Nanobody substitutions against SinR

The target is the HTH-type transcriptional regulator SinR: MIGDVLKKTRAIYGYKATEMSSMLGISNSYLSEIENNKKQPSLELLQRYSEILGVRLSSLILLSENLEDATKRNKSQEFIKKMMLGLINSMSKDKGAFDESE

The starting binder is a nanobody, numbered sequentially along its chain: EVQLVESGGGLVQPGGSLRLSCTASGMIASRNEMGWYRQAPGNQRELAATIFTSGLTNYADSVKGRFTISRDKNTVYLQMNSLKPEDTAVYYCHLAQLYRLRGSDWYWGQGTQVTVSS

Backbone model:
Amino acid sequence: MIGDVLKKTRAIYGYKATEMSSMLGISNSYLSEIENNKKQPSLELLQRYSEILGVRLSSLILLSENLEDATKRNKSQEFIKKMMLGLINSMSKDKGAFDESE
Amino acid sequence: EVQLVESGGGLVQPGGSLRLSCTASGMIASRNEMGWYRQAPGNQRELAATIFTSGLTNYADSVKGRFTISRDKNTVYLQMNSLKPEDTAVYYCHLAQLYRLRGSDWYWGQGTQVTVSS
Repeated sequence: MIGDVLKKTRAIYGYKATEMSSMLGISNSYLSEIENNKKQPSLELLQRYSEILGVRLSSLILLSENLEDATKRNKSQEFIKKMMLGLINSMSKDKGAFDESE
Repeated sequence: EVQLVESGGGLVQPGGSLRLSCTASGMIASRNEMGWYRQAPGNQRELAATIFTSGLTNYADSVKGRFTISRDKNTVYLQMNSLKPEDTAVYYCHLAQLYRLRGSDWYWGQGTQVTVSS
């Protein structure tokens, strides 16, 4: 489910729930419902999420599919984390390379 | 040092308009979200309107159709039309610098009072 990938990517980036919900313009409780698959996120919300992560919306779908496959194959949490980091790194390669300078 | 320079605000009658602006200076990340959060007395600070460097916007339900946010590089503008007493708040310019794989740095302006009263 898409909520699982959203929760895991937020954790990988180190965002607190309050930070993410603020940037998305939604309540903490609504974010929790989305991340726990209690509610379906709108396309608009997914677009904002992808902007925050710096990946395309299609990339979130690919991440979700890979997370589901790894879970079904009983892969470790460390394997899943490394897999998702690798995919996120590769998905930002339209050569609008992320500028992290202050 | 990152700095946010705000302008605009003031006292206006219900139904009136105001325009806010904010410029970010310093080392600004190529991906960011800028805009305004607002805080009425006794309430928590909450998003009013923001815009990503991509142009994608984010509006609180209470301001949709009345507020319009736009940006030119590191300067953002908030056009506030059809103002209501409920819009009375301190409006804080906000910058969230967005980094791949490691969160965000947040910056706040000093705040600008907007008062809607007859």

All structures and outcomes here are computational predictions, and none has been tested in the laboratory.

1. The first mutant carries I28A in the binder's CDR1, where the isoleucine makes no consistent contact with the target. Against the starting design, which is the initial reference, the substitution is computed to be unfavorable. A28 does not reach the target either, while binder Y37 gains a hydrogen bond to target S22 and binder L56 meets target E51. These contacts do not explain the loss; the isoleucine may help support its own loop.

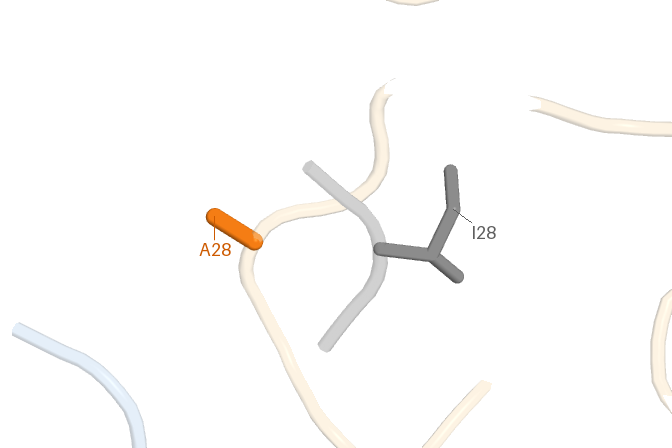
Close-up of I28A, with the old side chain gray and the new one orange; target residues are blue in these views, but none is near enough to appear here. These views use one predicted model apiece and draw its polar contacts as dashes; the text counts only contacts that most of the models share.

2. L56I alters a CDR2 leucine that rests against target Q47 and R48. The computed effect is neutral, and the reference stays. The isoleucine lies against target E51 instead, and binder G103 loses its backbone hydrogen bond to target Y15. A hydrophobic side chain of equal size can apparently find a comparable seat along this helix.

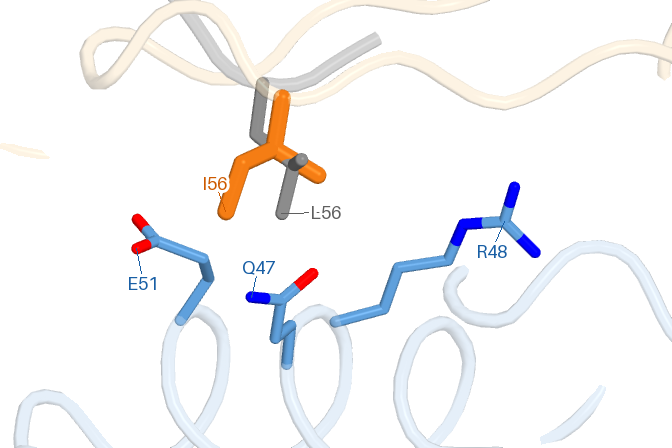
L56I with target Q47, R48 and E51.

3. W106I replaces a CDR3 tryptophan that covers target E19, S22 and M23. This mutant is computed to be strongly unfavorable. I106 makes no lasting contact, binder R31 leaves target G54, and binder R100 loses its hydrogen bond to target N89. Because the losses extend well beyond the substituted site, the cost may reflect how the loops settle in this design rather than a specific need for tryptophan.

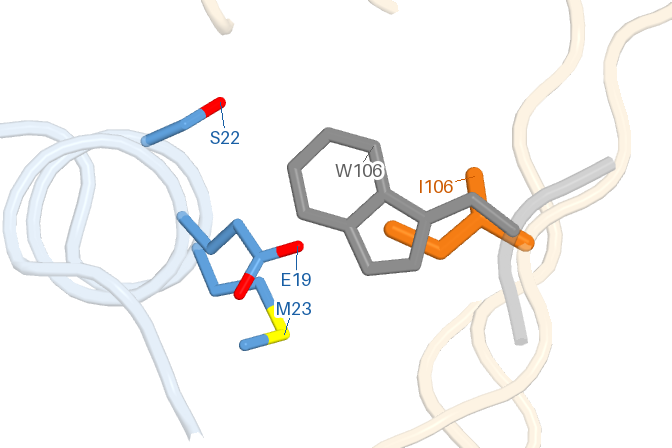
W106I with target E19, S22 and M23.

4. L56A shortens the binder leucine that lies against target Q47 and R48. The result is computed to be unfavorable. Like isoleucine, alanine touches target E51, but now the backbone of binder T57 loses its hydrogen bond to target R48, and binder K64 comes near that similarly charged arginine. Binder L98 also moves from target I52 to Y15. The comparison with isoleucine suggests that bulk at position 56 helps seat CDR2.

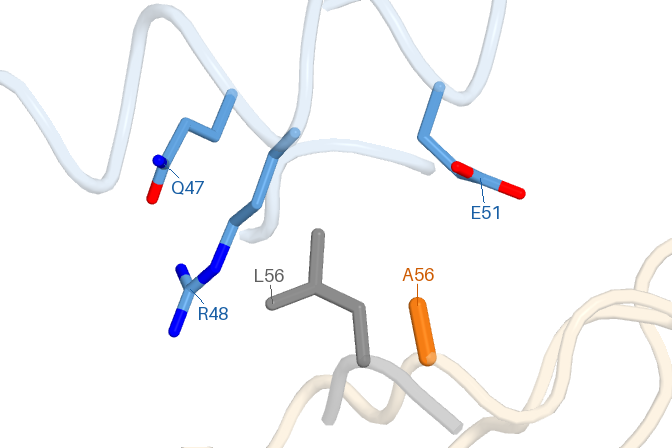
L56A with target Q47, R48 and E51.

5. E33G removes the side chain of a CDR1 glutamate that only grazes target M23. The substitution is computed to be highly unfavorable. Glycine has no persistent contact and the binder shifts on the target, with binder L56 and T57 losing their contacts to target Q47 and R48, respectively. The glutamate probably fills useful space or steadies the backbone, and glycine does neither.

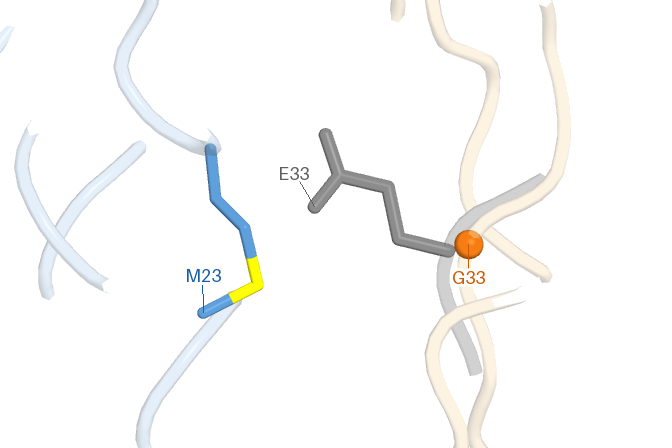
E33G with target M23.

6. E33L puts leucine in place of the same binder glutamate at the edge of target M23. It is computed to be favorable and becomes the reference. L33 settles against M23, and binder Y37 adds a hydrogen bond to target S22, although binder N58 gives up its bond to the M23 backbone. Leucine likely keeps the bulk that glycine lacks while offering the methionine a better partner than a carboxylate, which is costly to shield from water.

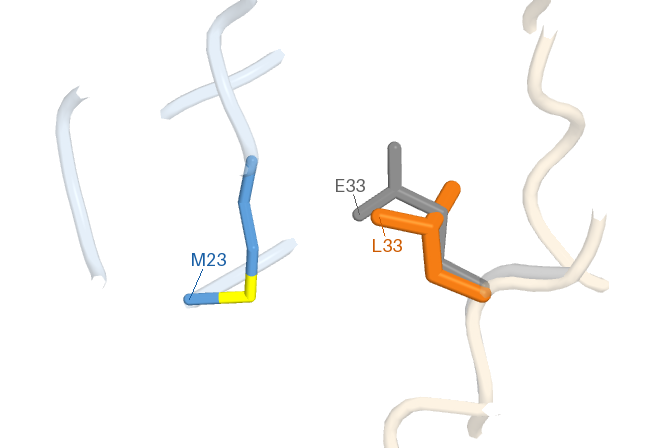
E33L with target M23.

7. Y99W, made with L33 in place, enlarges a CDR3 tyrosine that brushes target Y13 and F98. Relative to the new reference, it is computed to be unfavorable. The tryptophan lies against target D99 and E100 and makes a backbone hydrogen bond to target Y15. Binder R100 gains contacts with target Y13 and F98, while binder L101 leaves target I88. The added contacts do not account for the outcome, though the larger ring may force CDR3 into a less comfortable arrangement.

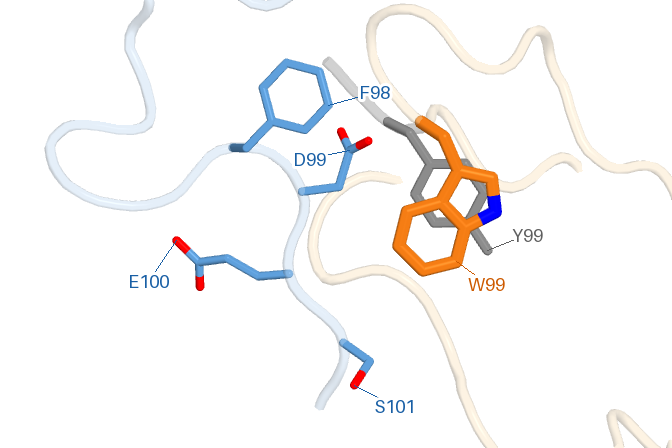
Y99W with target F98, D99, E100 and S101.

8. W106E puts an acid in place of the binder tryptophan over target E19, S22 and M23. The mutant is computed to be neutral and is not kept. E106 sits near the negative charge of target E19, binder Y37 loses a hydrogen bond to target S22, and binder S104 gains a backbone bond to target Y15. The contacts do not explain why this is so much milder than W106I. Possibly L33, now touching M23, makes the tryptophan less necessary, but both the substitution and the background differ.

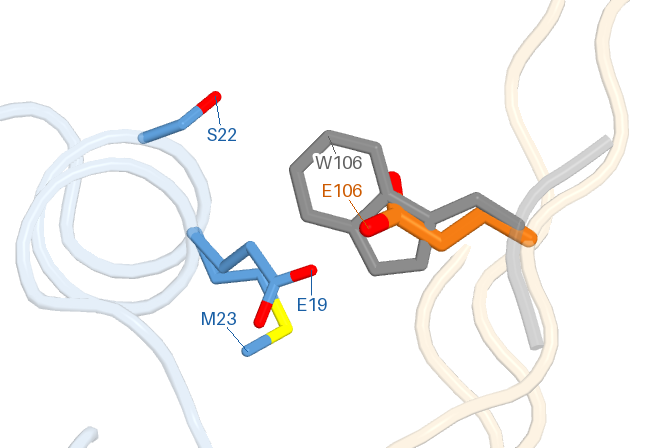
W106E with target E19, S22 and M23.

9. G103R adds a side chain to a CDR3 glycine whose backbone is hydrogen bonded to that of target Y13. The substitution is computed to be favorable, so the reference now carries E33L/G103R. R103 keeps the backbone bond, runs along target G14 and Y15, and forms a salt bridge with target E19. Binder R100, L101 and S104 gain hydrogen bonds with target I88, Y13 and Y15, respectively, while the L101 side chain leaves Y13 and L85. Arginine seems suited to the site because its long stem can lie on the loop while its charged tip reaches the acid.

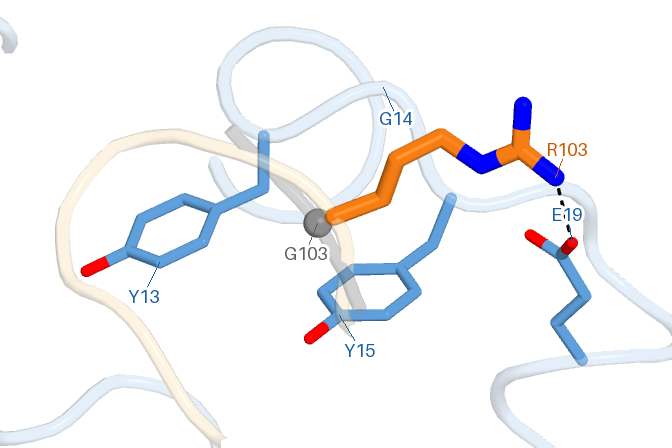
G103R with target Y13, G14, Y15 and E19.

10. L101N makes a CDR3 leucine polar; the leucine touches target I88 and N89, and its backbone bonds to target Y13. There is essentially no computed change, and the reference stands. N101 only skims target Y13, L85 and S101. Binder R100 gains a hydrogen bond to target S92, and binder T57 loses its bond to target R48. The leucine's hydrophobic contacts appear to contribute little overall.

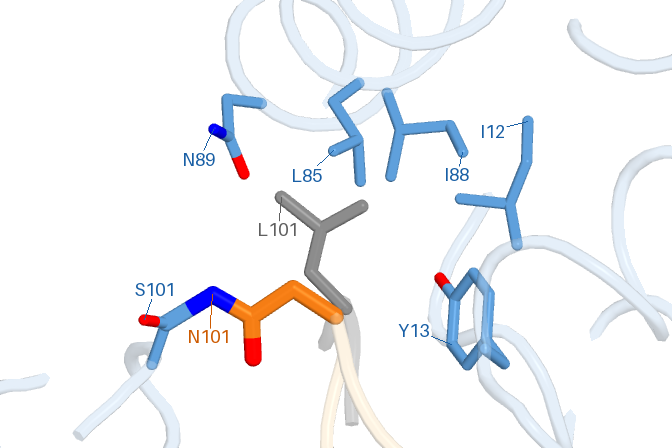
L101N with target I12, Y13, L85, I88, N89 and S101.

11. T57W places a large ring on a CDR2 residue that engages target R48 through its backbone. This too is computed to be neutral. W57 makes only a glancing contact with R48, the backbone bond is gone, and binder R100 loses its bond to the backbone of target I88. The side chain probably points mostly away from the interface, where extra size earns little.

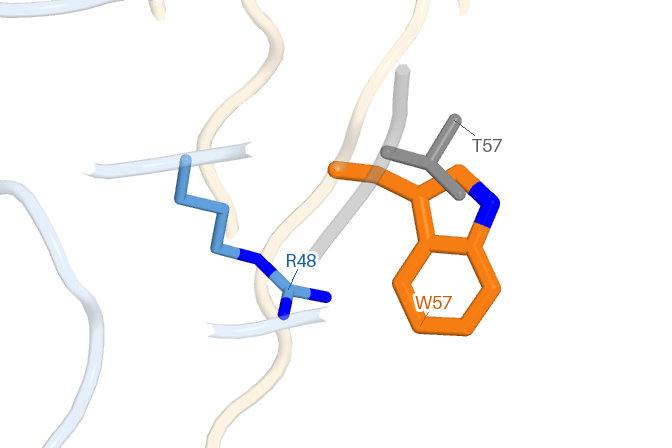
T57W with target R48.

12. F52L replaces a CDR2 phenylalanine nestled against target R48, E51 and I52. The smaller residue is computed to be unfavorable. Leucine retains only the E51 contact, and new contacts from binder L101 to target Y13 and L85 do not make up the difference. The broad ring likely spans the hydrocarbon parts of the arginine, glutamate and isoleucine in a way that leucine cannot.

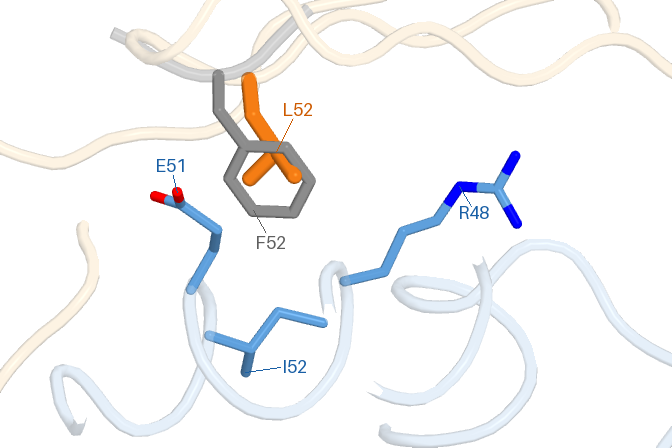
F52L with target R48, E51 and I52.

13. N58F substitutes a CDR2 asparagine that lies against target R48 and hydrogen bonds to both that residue and the backbone of target L24. The mutant is computed to be strongly unfavorable. No reliable binding arrangement is predicted, so its contacts cannot be described. Phenylalanine cannot make the amide's hydrogen bonds and may also be too large for this polar site.

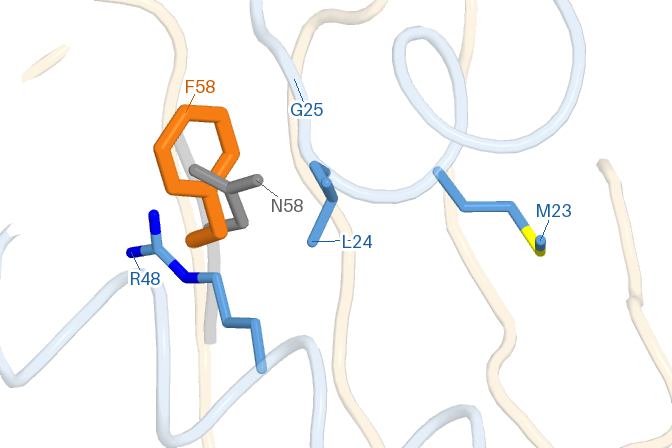
N58F laid onto the reference pose, with target M23, L24, G25 and R48.

14. R102P changes a CDR3 arginine that is only in light contact with target Y13 and Y15. It is computed to be unfavorable by a wide margin. The proline stays just as loosely beside target Y13, G14 and Y15, but binder L98 leaves target I52, binder R100 loses its bond to target I88, and binder N58 switches from the backbone of target L24 to that of M23. Proline restricts the backbone and lacks an amide hydrogen, so a distorted CDR3 is a plausible cause.

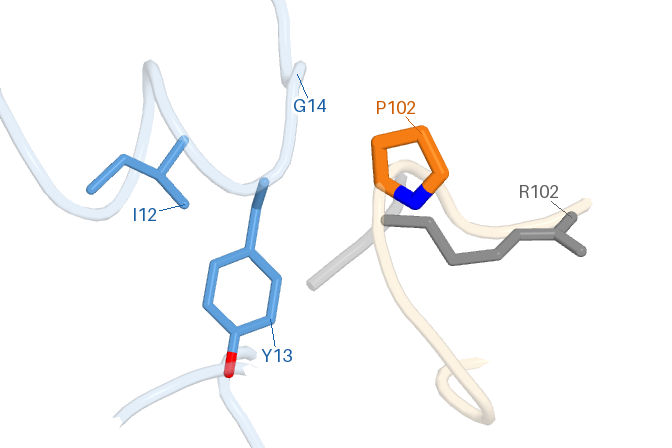
R102P with target I12, Y13 and G14.

15. Q97M alters a CDR3 glutamine at the fringe of target F98. The computed outcome matches the reference, which is retained. Methionine forms no regular contact, and binder R100 trades its hydrogen bond to the backbone of target I88 for one to target S92. Position 97 seems too peripheral for added hydrophobicity to help.

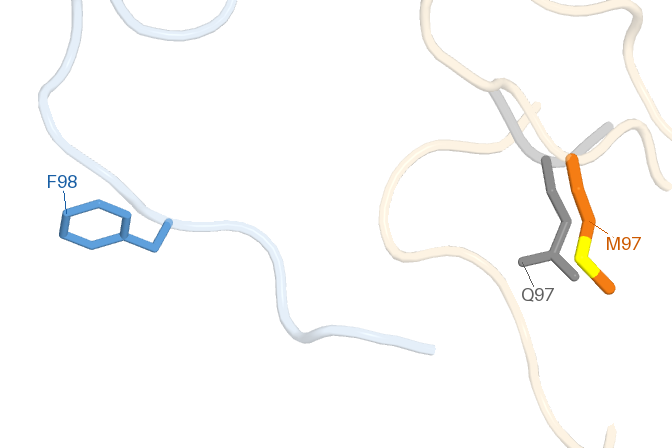
Q97M with target F98.

16. L101A trims the binder leucine that contacts target I88 and N89 and bonds through its backbone to target Y13. The substitution is computed to be neutral. Alanine keeps the Y13 bond and loses the side-chain contacts. Elsewhere, binder N58 moves its backbone partner from target L24 to M23, and binder Y37 and R100 lose bonds to the backbones of target S22 and I88. Together with L101N, this suggests that a large hydrophobic residue is optional here.

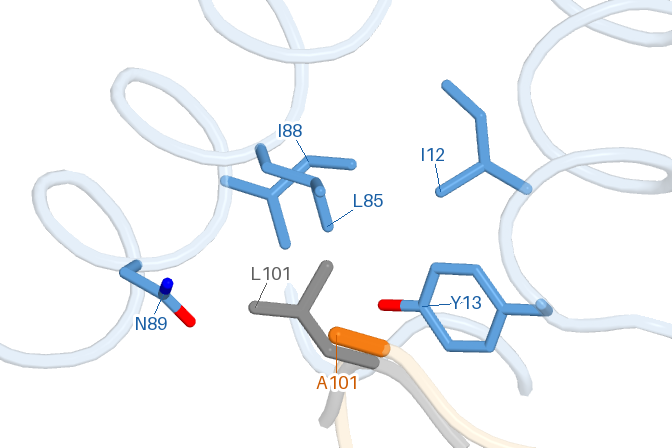
L101A with target I12, Y13, L85, I88 and N89.

17. R103F exchanges the binder arginine that lies along target G14 and Y15, pairs with E19 and shares a backbone bond with Y13. The exchange is computed to be highly unfavorable. F103 preserves only the backbone bond, and a regained contact between binder L101 and target Y13 does not compensate. Size alone evidently does not supply arginine's advantage, which more likely comes from its flexible reach and positive charge.

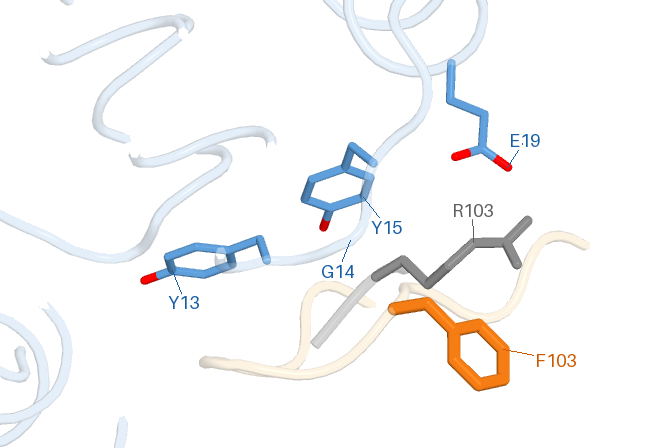
R103F with target Y13, G14, Y15 and E19.

18. S30D replaces a CDR1 serine that touches target A97 and hydrogen bonds to its backbone. The mutant is computed to be neither favorable nor unfavorable. D30 has no sustained contact with the target, and the other contacts hold. A97 belongs to a loop near the target's C-terminus, which may be too mobile for these bonds to be worth much.

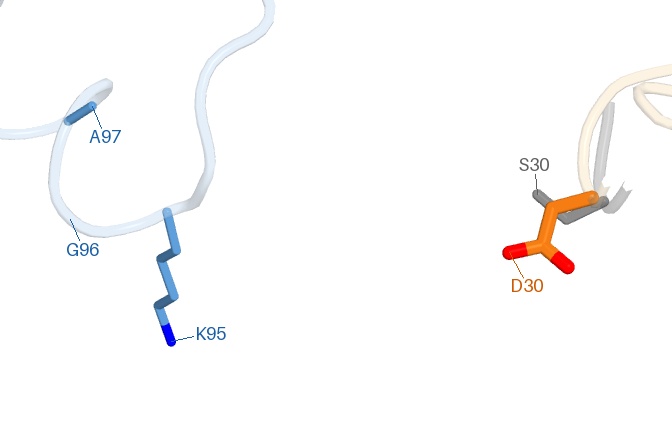
S30D with target K95, G96 and A97.

19. W106T shrinks the binder tryptophan, which in this reference covers target E19 and M23. The change is computed to be neutral and is not adopted. Threonine does not engage the target, and binder Y37 and R100 lose hydrogen bonds to target S22 and I88. As with W106E, the ring appears dispensable in a design containing L33, although no mutant tests that dependence directly.

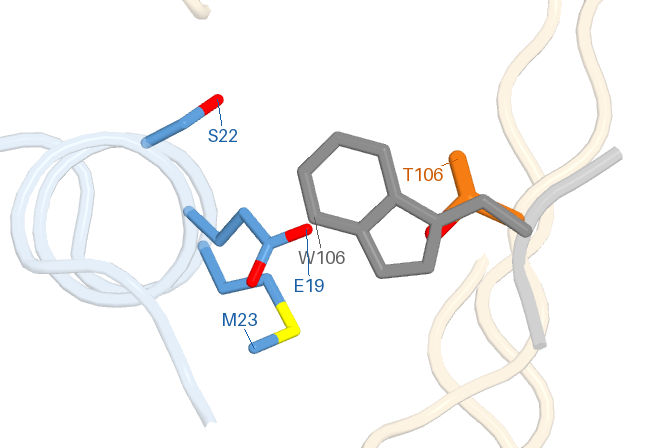
W106T with target E19, S22 and M23.

The best design overall is E33L/G103R, which is computed to be favorable relative to the start and has a confidently predicted interface: EVQLVESGGGLVQPGGSLRLSCTASGMIASRNLMGWYRQAPGNQRELAATIFTSGLTNYADSVKGRFTISRDKNTVYLQMNSLKPEDTAVYYCHLAQLYRLRRSDWYWGQGTQVTVSS

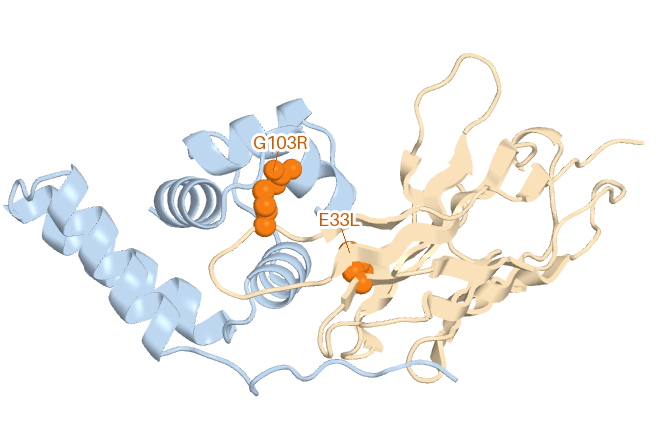
The final complex, with the target pale blue, the binder pale orange and the side chains of E33L/G103R as orange spheres.

The predictions favor a binder that holds neighboring parts of SinR with different chemistry. At target R48, E51 and I52, they favor an aromatic ring at binder position 52 and a leucine-sized side chain at 56. Beside these, they favor the small polar N58, bonded to target R48 and the L24 backbone. Target M23 is best met by a hydrophobic residue such as leucine at binder position 33. The target's Y13 to Y15 segment offers backbone hydrogen bonding to CDR3, and a long, positively charged residue at binder position 103 can follow it to target E19. Binder R31, Y37, S54 and R100 also make hydrogen bonds in the final model, but their importance is untested.

The predictions disfavor glycine at binder position 33, phenylalanine at 58 or 103 and proline at 102 most strongly, followed by leucine at 52, alanine at 28 or 56 and tryptophan at 99. Several of these positions scarcely touch the target where they are substituted, so loop shape probably matters alongside direct contact. Binder positions 30, 57, 97 and 101 tolerate the substitutions tried, without gain. Position 106 accepts glutamate or threonine in designs with L33, but the large predicted cost of isoleucine in the starting design argues for care there.